The target was a stress-responsive A/B barrel domain from Gammaproteobacteria. Its binding site was a largely helical surface in the C-terminal half of the chain, addressed by a 79-residue minibinder with two helices. All structures and binding effects described here were predicted computationally and are not experimental findings.

Target sequence: MMKHIVLLQFKESLTAQEIKEAFILLEGLGKTIPQIKSFKCGKYDSNEGMNHGFEYGFEIEFDNAEDRDIYLFHPDHVAVAGKVIPLLKNGTDSLMAFDYDPTKGL

Starting binder sequence: SLEALEELFEYLEDAVEYLIVLKRRLIRLGRRNGNGGSRRFRRYVRLFLESVPRVLRNFEEEYERILRNGGSSSSSSSQ

This is the structural model for those sequences.
Amino acid sequence: MMKHIVLLQFKESLTAQEIKEAFILLEGLGKTIPQIKSFKCGKYDSNEGMNHGFEYGFEIEFDNAEDRDIYLFHPDHVAVAGKVIPLLKNGTDSLMAFDYDPTKGL
Amino acid sequence: SLEALEELFEYLEDAVEYLIVLKRRLIRLGRRNGNGGSRRFRRYVRLFLESVPRVLRNFEEEYERILRNGGSSSSSSSQ
Repeated sequence: MMKHIVLLQFKESLTAQEIKEAFILLEGLGKTIPQIKSFKCGKYDSNEGMNHGFEYGFEIEFDNAEDRDIYLFHPDHVAVAGKVIPLLKNGTDSLMAFDYDPTKGL
Repeated sequence: SLEALEELFEYLEDAVEYLIVLKRRLIRLGRRNGNGGSRRFRRYVRLFLESVPRVLRNFEEEYERILRNGGSSSSSSSQ
């Protein structure tokens, strides 16, 4: 199993609707990339305030690291990423990715 | 307008930056496979090569969007 967690900081000028449309594009990848087993997304929801300006995120589950790499290089994913990254405050500096296998532990 | 051109250039810079990130990932994967000749590695290379034209089409679409929006916001809706 492989979890792919992505945190995003959008430009302040984007509306909630424009952000929602970006996540609709990301969720739509599950229709054309069979390696995507689960997609979930949401807004930061904590009074702790330790998100460093990353107000949104999504999580994708894959069967393994090889399927995650197929997704990363998939033309449909790259096309959607190429539409989403320009919406971020500071390009790829406003994208934090964290991938791990929760069945392996440390 | 100048603001629209600046937006377009920023879009291009972000898209190119992402391609560079993916290229670096691909290079790292090739080093782990030793000779870079594995079936899995060749599949990643093929996928990446198919992805590059998609980014260029995204840029072309963004340019066309900017031209449409900059050319006729109020005068064409006289109804």

The site ran mainly from target Glu66 to Pro86, with target Thr92 in a helix nearby. Below, residues belong to the binder unless assigned to the target. Each trial was compared with the parent sequence, the best design up to that point.

Trial 1 introduced Val21Ser/Tyr44Arg/Ser51Ile. Val21, in the first helix, grazed target Thr92. In the second helix, Tyr44 lay against target Asp69, Ile70 and Phe73, while Ser51 hydrogen-bonded to the backbone of target Phe73 and touched target Val78. Put simply, the binder was predicted to stick far less tightly. It could not be placed reliably on the target. Isoleucine cannot make the serine's hydrogen bond and arginine brings charge to a largely nonpolar patch, so either may have contributed.

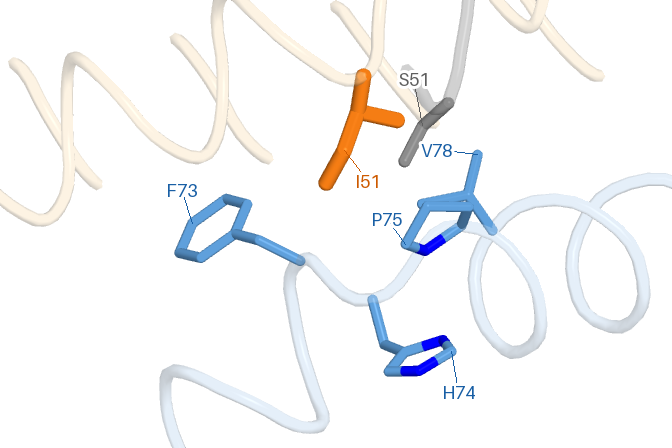
Ser51Ile beside target Phe73, His74, Pro75 and Val78, with the old side chain gray, the new one orange and target residues blue. These views use one predicted model apiece and draw its polar contacts as dashes; the text goes by what most predictions agree on, which may be fewer bonds.

Trial 2 tested Glu10Ala/Tyr44Glu/Arg54His. Besides the Tyr44 contacts, the parent had Glu10 brushing target Lys11, and Arg54 forming a salt bridge with target Asp76 and touching target Pro75 and Ala79. If these substitutions were made, binding would probably be severely compromised. No dependable complex emerged. Glutamate could be repelled by target Asp69, and the shorter, mostly neutral histidine would be unlikely to keep the salt bridge.

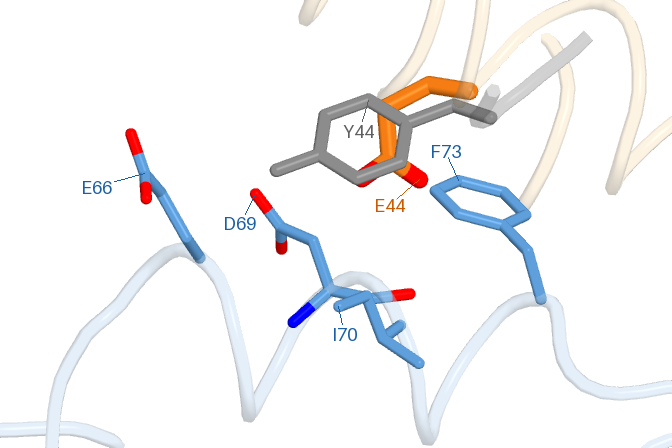
Tyr44Glu beside target Glu66, Asp69, Ile70 and Phe73.

Trial 3 combined Leu22Asp/Tyr44Arg/Ser51Phe. Leu22 rested on target Phe73 and Val78, so all three original residues met the same target phenylalanine. The variant was predicted to be a much weaker binder than the parent sequence. Its position on the target was unresolved. Surrounding a nonpolar ring with charges while removing the serine hydroxyl was a plausible cause.

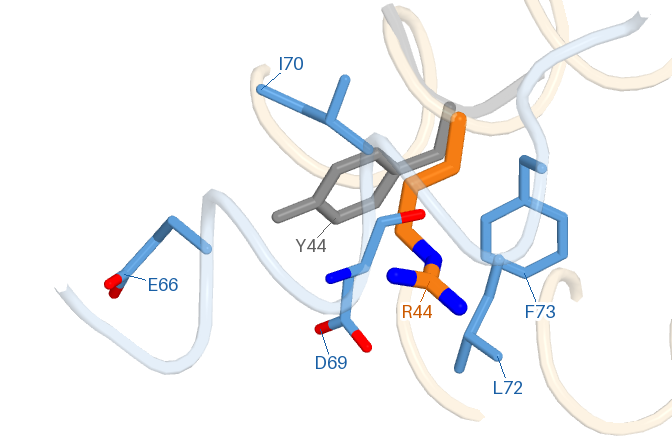
Tyr44Arg laid onto the earlier design's pose, with target Glu66, Asp69, Ile70, Leu72 and Phe73.

Trial 4 introduced Leu12Phe/Asp14Leu/Arg40Thr. Leu12 had no persistent target contact, Asp14 lay against target Ile85 and Pro86, and Arg40 formed a salt bridge with target Glu66. The binder was predicted to hold the target more tightly and became the parent sequence. Phe12 stayed clear of the target, Leu14 touched target Pro86, and Thr40 hydrogen-bonded to target Glu66. Asn58 gained contact with target Ala79, while Glu17 lost its hydrogen bond to target Thr92. Leucine probably suited the nonpolar surface better than aspartate, although no substitution was tested alone.

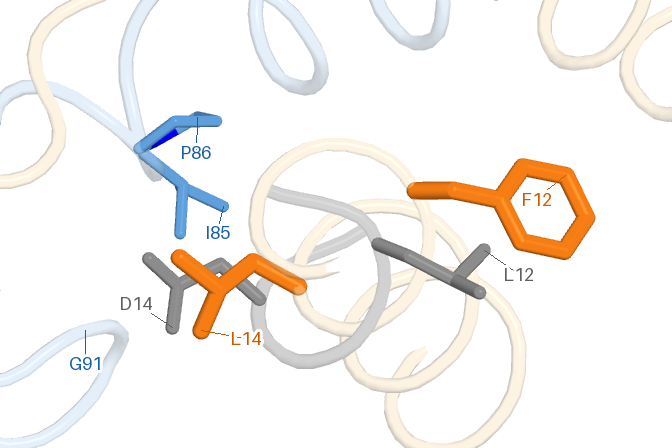
Asp14Leu and Leu12Phe with target Ile85, Pro86 and Gly91.

Trial 5 tested Ser78Ala, at a loop position with no lasting target contact. With this substitution, binding would probably be essentially untouched, and the parent sequence was kept. Alanine also stayed off the target, consistent with a position outside the interface, and the loss of contact between Asn58 and target Ala79 had no evident cost.

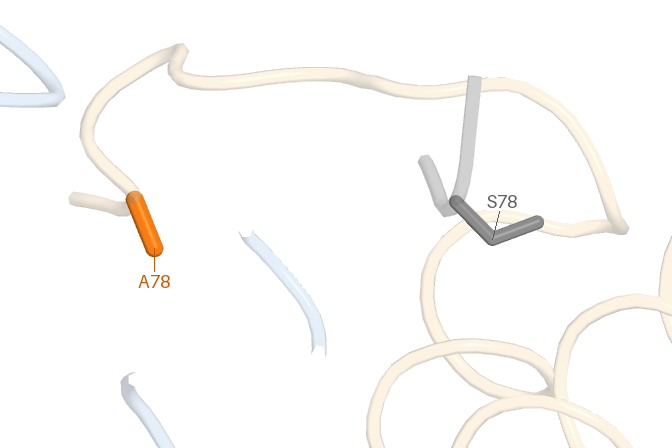
Ser78Ala, with the old binder laid onto the new pose and no target residue close enough to draw.

Trial 6 tested Tyr44His alone, replacing the ring that covered target Asp69, Ile70 and Phe73. This variant was a far weaker binder than the parent sequence in the predictions. No credible binding arrangement was found. Histidine is aromatic but smaller and more polar than tyrosine, which suggested that the patch needed a hydrophobic partner and that a ring alone was insufficient.

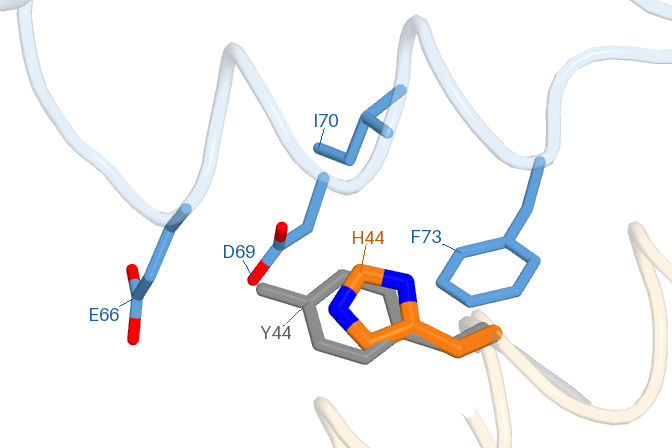
Tyr44His beside target Glu66, Asp69, Ile70 and Phe73.

Trial 7 combined Tyr18Met/Tyr44Phe/Leu47Ser. Tyr18 lay against target His77, Ala81 and Ile85, and Leu47 joined Tyr44 on target Ile70 and Phe73. The binder was expected to stick much less tightly. It had no well-defined placement. Phenylalanine preserves the hydrophobic ring, so the small, polar serine or the methionine seemed likelier causes.

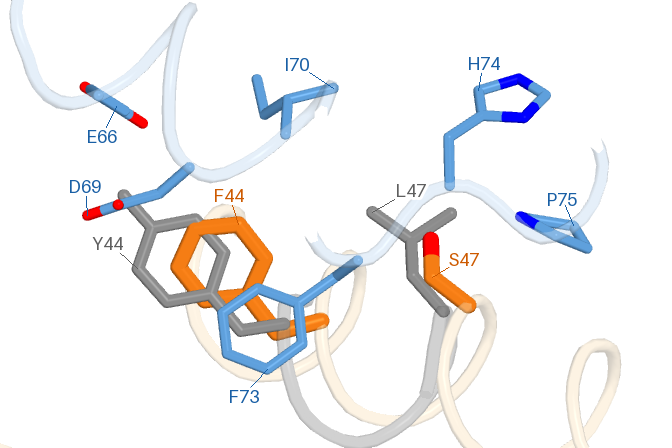
Tyr44Phe and Leu47Ser with target Glu66, Asp69, Ile70, Phe73, His74 and Pro75.

Trial 8 tested Tyr11Ala in the first helix, where tyrosine touched target Lys83 and Pro86. If this substitution were made, binding would probably be improved, and it was carried forward. Ala11 still reached target Pro86, while Asn58 lost contact with target Ala79 and Lys83. The contacts did not explain the gain, though alanine favors helices and may have relieved crowding.

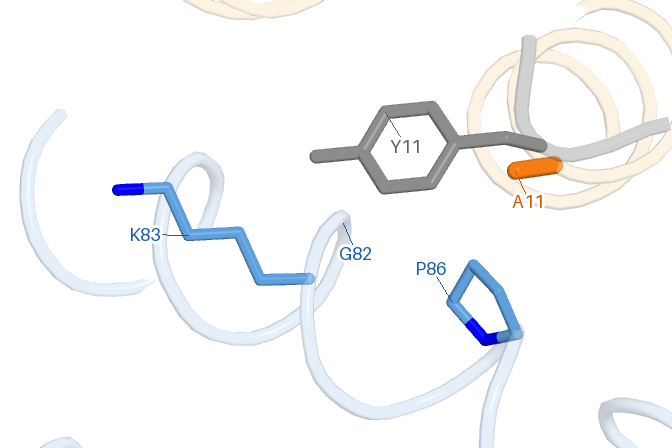
Tyr11Ala with target Gly82, Lys83 and Pro86.

Trial 9 introduced Arg25Tyr/Leu47Glu/Phe48Leu. Arg25 lay on target Leu72 and Phe73, near the like charge of target Arg68. Leu47 touched target Ile70, Phe73 and His74, and Phe48 met target Phe73. The variant was computed to be a much weaker binder than the parent sequence. Tyr25 hydrogen-bonded to target Asp69, but Glu47 retained only target Phe73, which Leu48 scarcely reached. Leu22 and the Ser51 hydrogen bond also disengaged from that residue. A loosened enclosure around the ring probably outweighed the new bond.

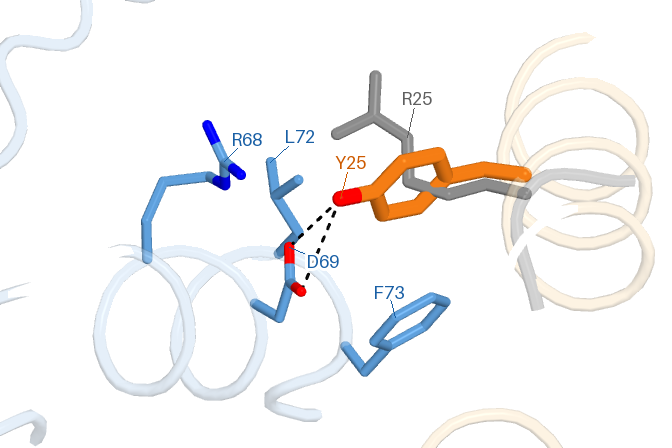
Arg25Tyr with target Arg68, Asp69, Leu72 and Phe73.

Trial 10 tested Tyr18Leu/Tyr44Glu/Arg54Asn. Tyr18 lay on target His77, Ala81 and Ile85, Tyr44 covered the patch at target Ile70, and Arg54 paired with target Asp76. Put simply, the predicted grip on the target was far looser. The complex could not be modelled with confidence. As in trial 2, an acid at position 44 accompanied removal of the arginine, and either could have been responsible.

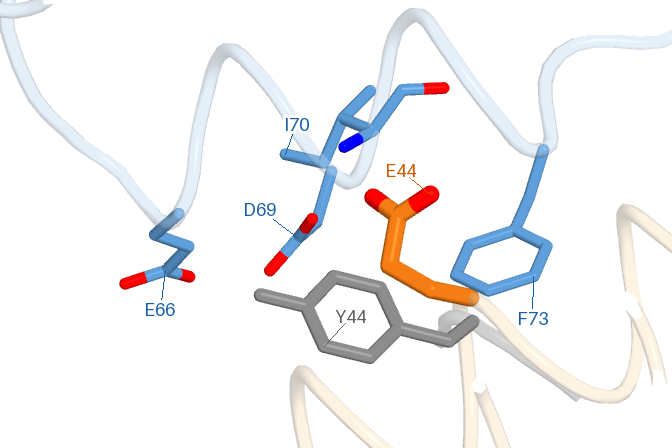
Tyr44Glu laid onto the earlier design's pose, with target Glu66, Asp69, Ile70 and Phe73.

Trial 11 introduced Tyr18Ile/Tyr44Asp/Arg54Ile, replacing the same partners of target Ile85, Ile70 and Asp76, respectively. With these substitutions, binding would probably be greatly compromised. The binder's placement again remained uncertain. Aspartate offers little nonpolar surface and isoleucine cannot form a salt bridge, so both sites on the second helix may have suffered.

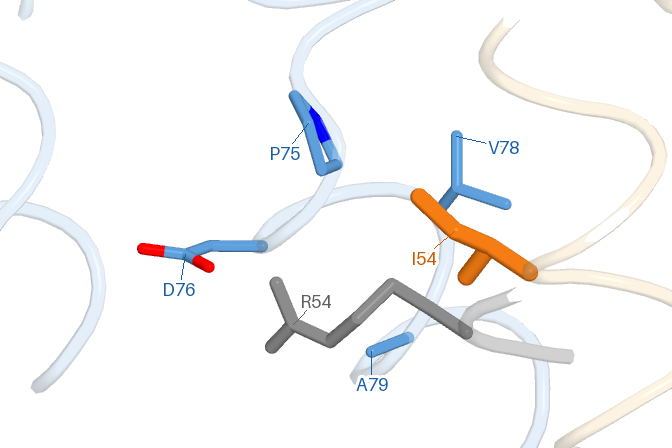
Arg54Ile with target Pro75, Asp76, Val78 and Ala79.

Trial 12 combined Tyr18Met/Leu26Tyr/Tyr44Arg. Leu26 and Tyr44 both touched target Phe73, while Tyr18 sat farther along the site by target Ala81. The variant was predicted to bind far more weakly than the parent sequence. The binder shifted, with Met18 on target Val78 and Ala81 and Tyr26 on target Leu72 and Phe73. Arg44 formed a salt bridge with target Asp69 but approached target Arg68 and left target Ile70. The new ion pair apparently did not compensate for the disturbed packing.

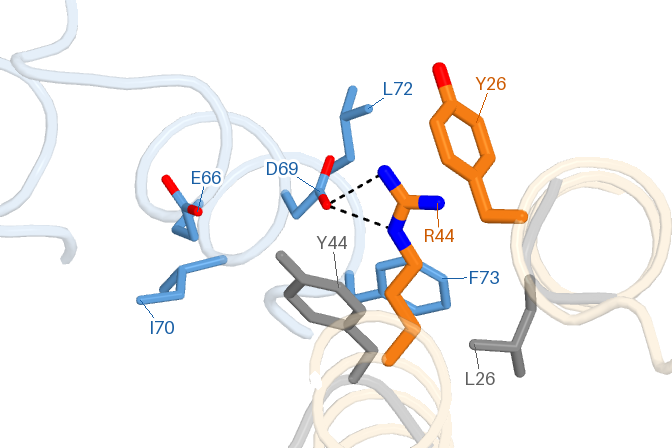
Tyr44Arg and Leu26Tyr with target Glu66, Asp69, Ile70, Leu72 and Phe73.

Trial 13 introduced Tyr18His/Val21Ile/Gly71Lys. Tyr18 touched target His77, Ala81 and Ile85, whereas Val21 and Gly71 had no consistent target contact. The binder was predicted to stick more tightly and became the parent sequence. His18 kept only target Ile85, Ile21 reached target Thr92, and Lys71 remained outside the interface. Leu14 gained target Ile85, and Leu22 exchanged target Val78 for Leu72. The larger isoleucine may have improved packing, and replacing glycine may have steadied the second helix, but these effects were not separated.

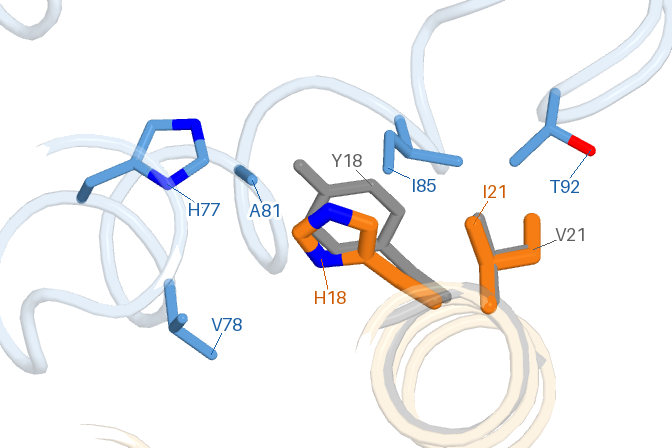
Tyr18His and Val21Ile with target His77, Val78, Ala81, Ile85 and Thr92.

Trial 14 tested Leu29Ile/Tyr44Leu/Ser77Leu. Leu29 and Tyr44 bordered target Phe73, and the loop residue Ser77 lay off the interface. If these substitutions were made, binding would probably change little, so the parent sequence was retained. Ile29 and Leu44 preserved their predecessors' contacts and Leu77 made no lasting ones, suggesting that these hydrophobic replacements served about equally well.

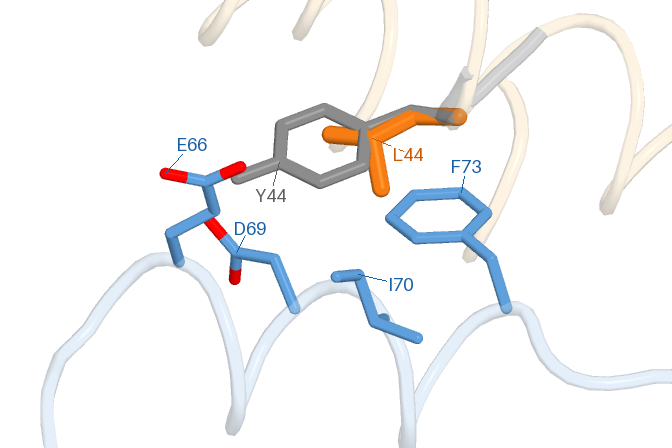
Tyr44Leu, from the triple variant, beside target Glu66, Asp69, Ile70 and Phe73.

Trial 15 tested Tyr44Leu alone, at the position facing target Asp69, Ile70 and Phe73. The variant was about equal to the parent sequence in predicted binding and was not adopted. Leucine kept those contacts, and Thr40 regained a hydrogen bond to target Glu66. An aromatic ring therefore appeared dispensable at position 44.

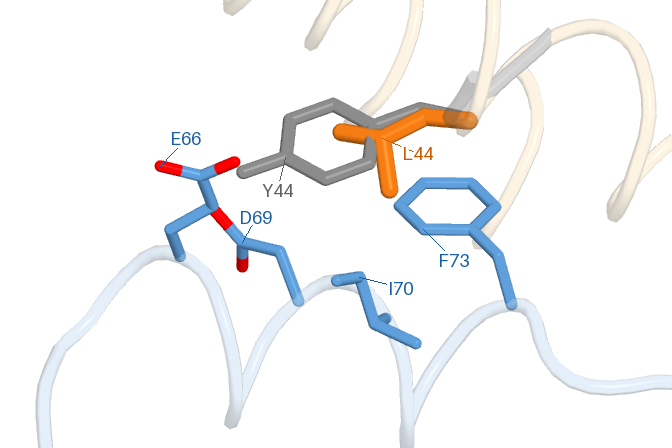
Tyr44Leu alone beside target Glu66, Asp69, Ile70 and Phe73.

Trial 16 tested Tyr44Phe, removing only the hydroxyl from the residue on that same patch. The binder was expected to stick about as tightly as before, and tyrosine was kept. Phe44 preserved the contacts and also touched target Glu66. The hydroxyl seemed to add little, which supported placing the loss in trial 7 on the other substitutions.

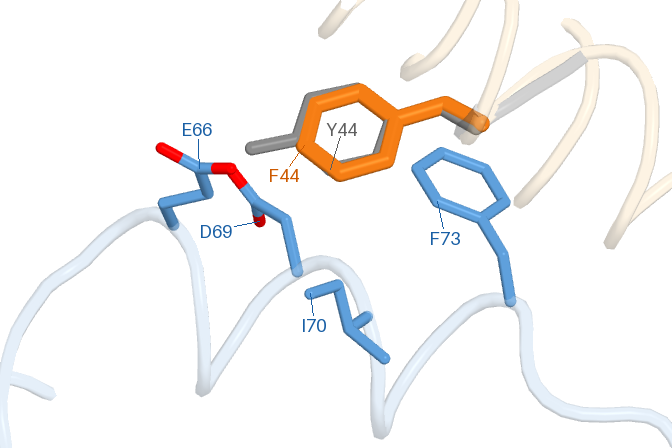
Tyr44Phe beside target Glu66, Asp69, Ile70 and Phe73.

Trial 17 combined Glu10Gly/Tyr44Phe/Phe48Gly. Glu10 only skimmed target Lys11, while Tyr44 and Phe48 both met target Phe73. With these substitutions, binding would probably be badly compromised, and they were discarded. Phe44 held its contacts, but Gly10 had no stable ones and Gly48 hardly reached target Phe73. Ala11, His18 and Leu22 lost target Pro86, Ile85 and Leu72, respectively. Because Tyr44Phe alone was neutral, the glycines were the likely cause, through lost packing at position 48, destabilized helices or both.

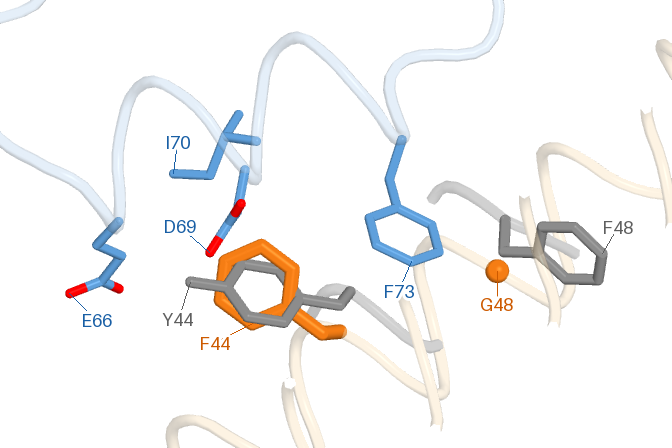
Tyr44Phe and Phe48Gly with target Glu66, Asp69, Ile70 and Phe73.

The best design was that of trial 13, carrying Tyr11Ala/Leu12Phe/Asp14Leu/Tyr18His/Val21Ile/Arg40Thr/Gly71Lys. It was predicted to bind far better than the starting design, with a confidently modelled interface.

Final binder sequence: SLEALEELFEAFELAVEHLIILKRRLIRLGRRNGNGGSRTFRRYVRLFLESVPRVLRNFEEEYERILRNGKSSSSSSSQ

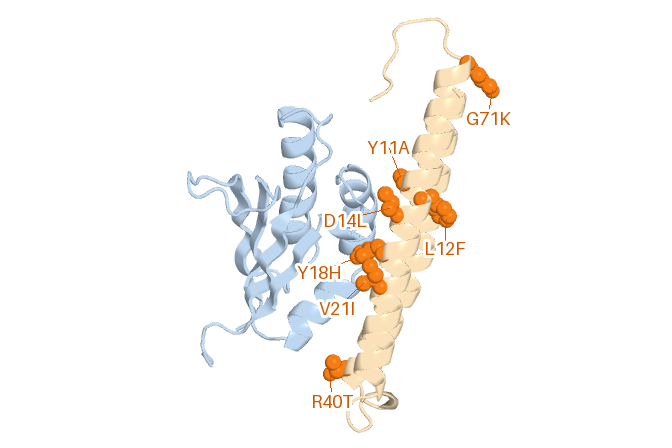
The whole final complex, with the target pale blue, the binder pale orange and side chains that differ from the start as orange spheres.

Overall, the predictions favored a hydrophobic enclosure around target Phe73 and the neighboring target Ile70 and Leu72, built from Leu22, Leu26, Leu29, Tyr44, Leu47 and Phe48. Position 44 gave the clearest evidence: tyrosine, phenylalanine and leucine were comparable, whereas histidine and every combination placing a charge there fared much worse. The best design also kept Ser51 bonded to the backbone of target Phe73, and Arg25 and Arg54 paired with target Asp69 and Asp76, although none was tested alone. Near target Ile85, Pro86 and Thr92, the predictions favored a small residue at position 11 and, within combinations, Leu14, His18 and Ile21. They disfavored variants that put charged or small polar residues in the enclosure, introduced glycine into the helices, or gained a polar contact at the expense of packing around target Phe73.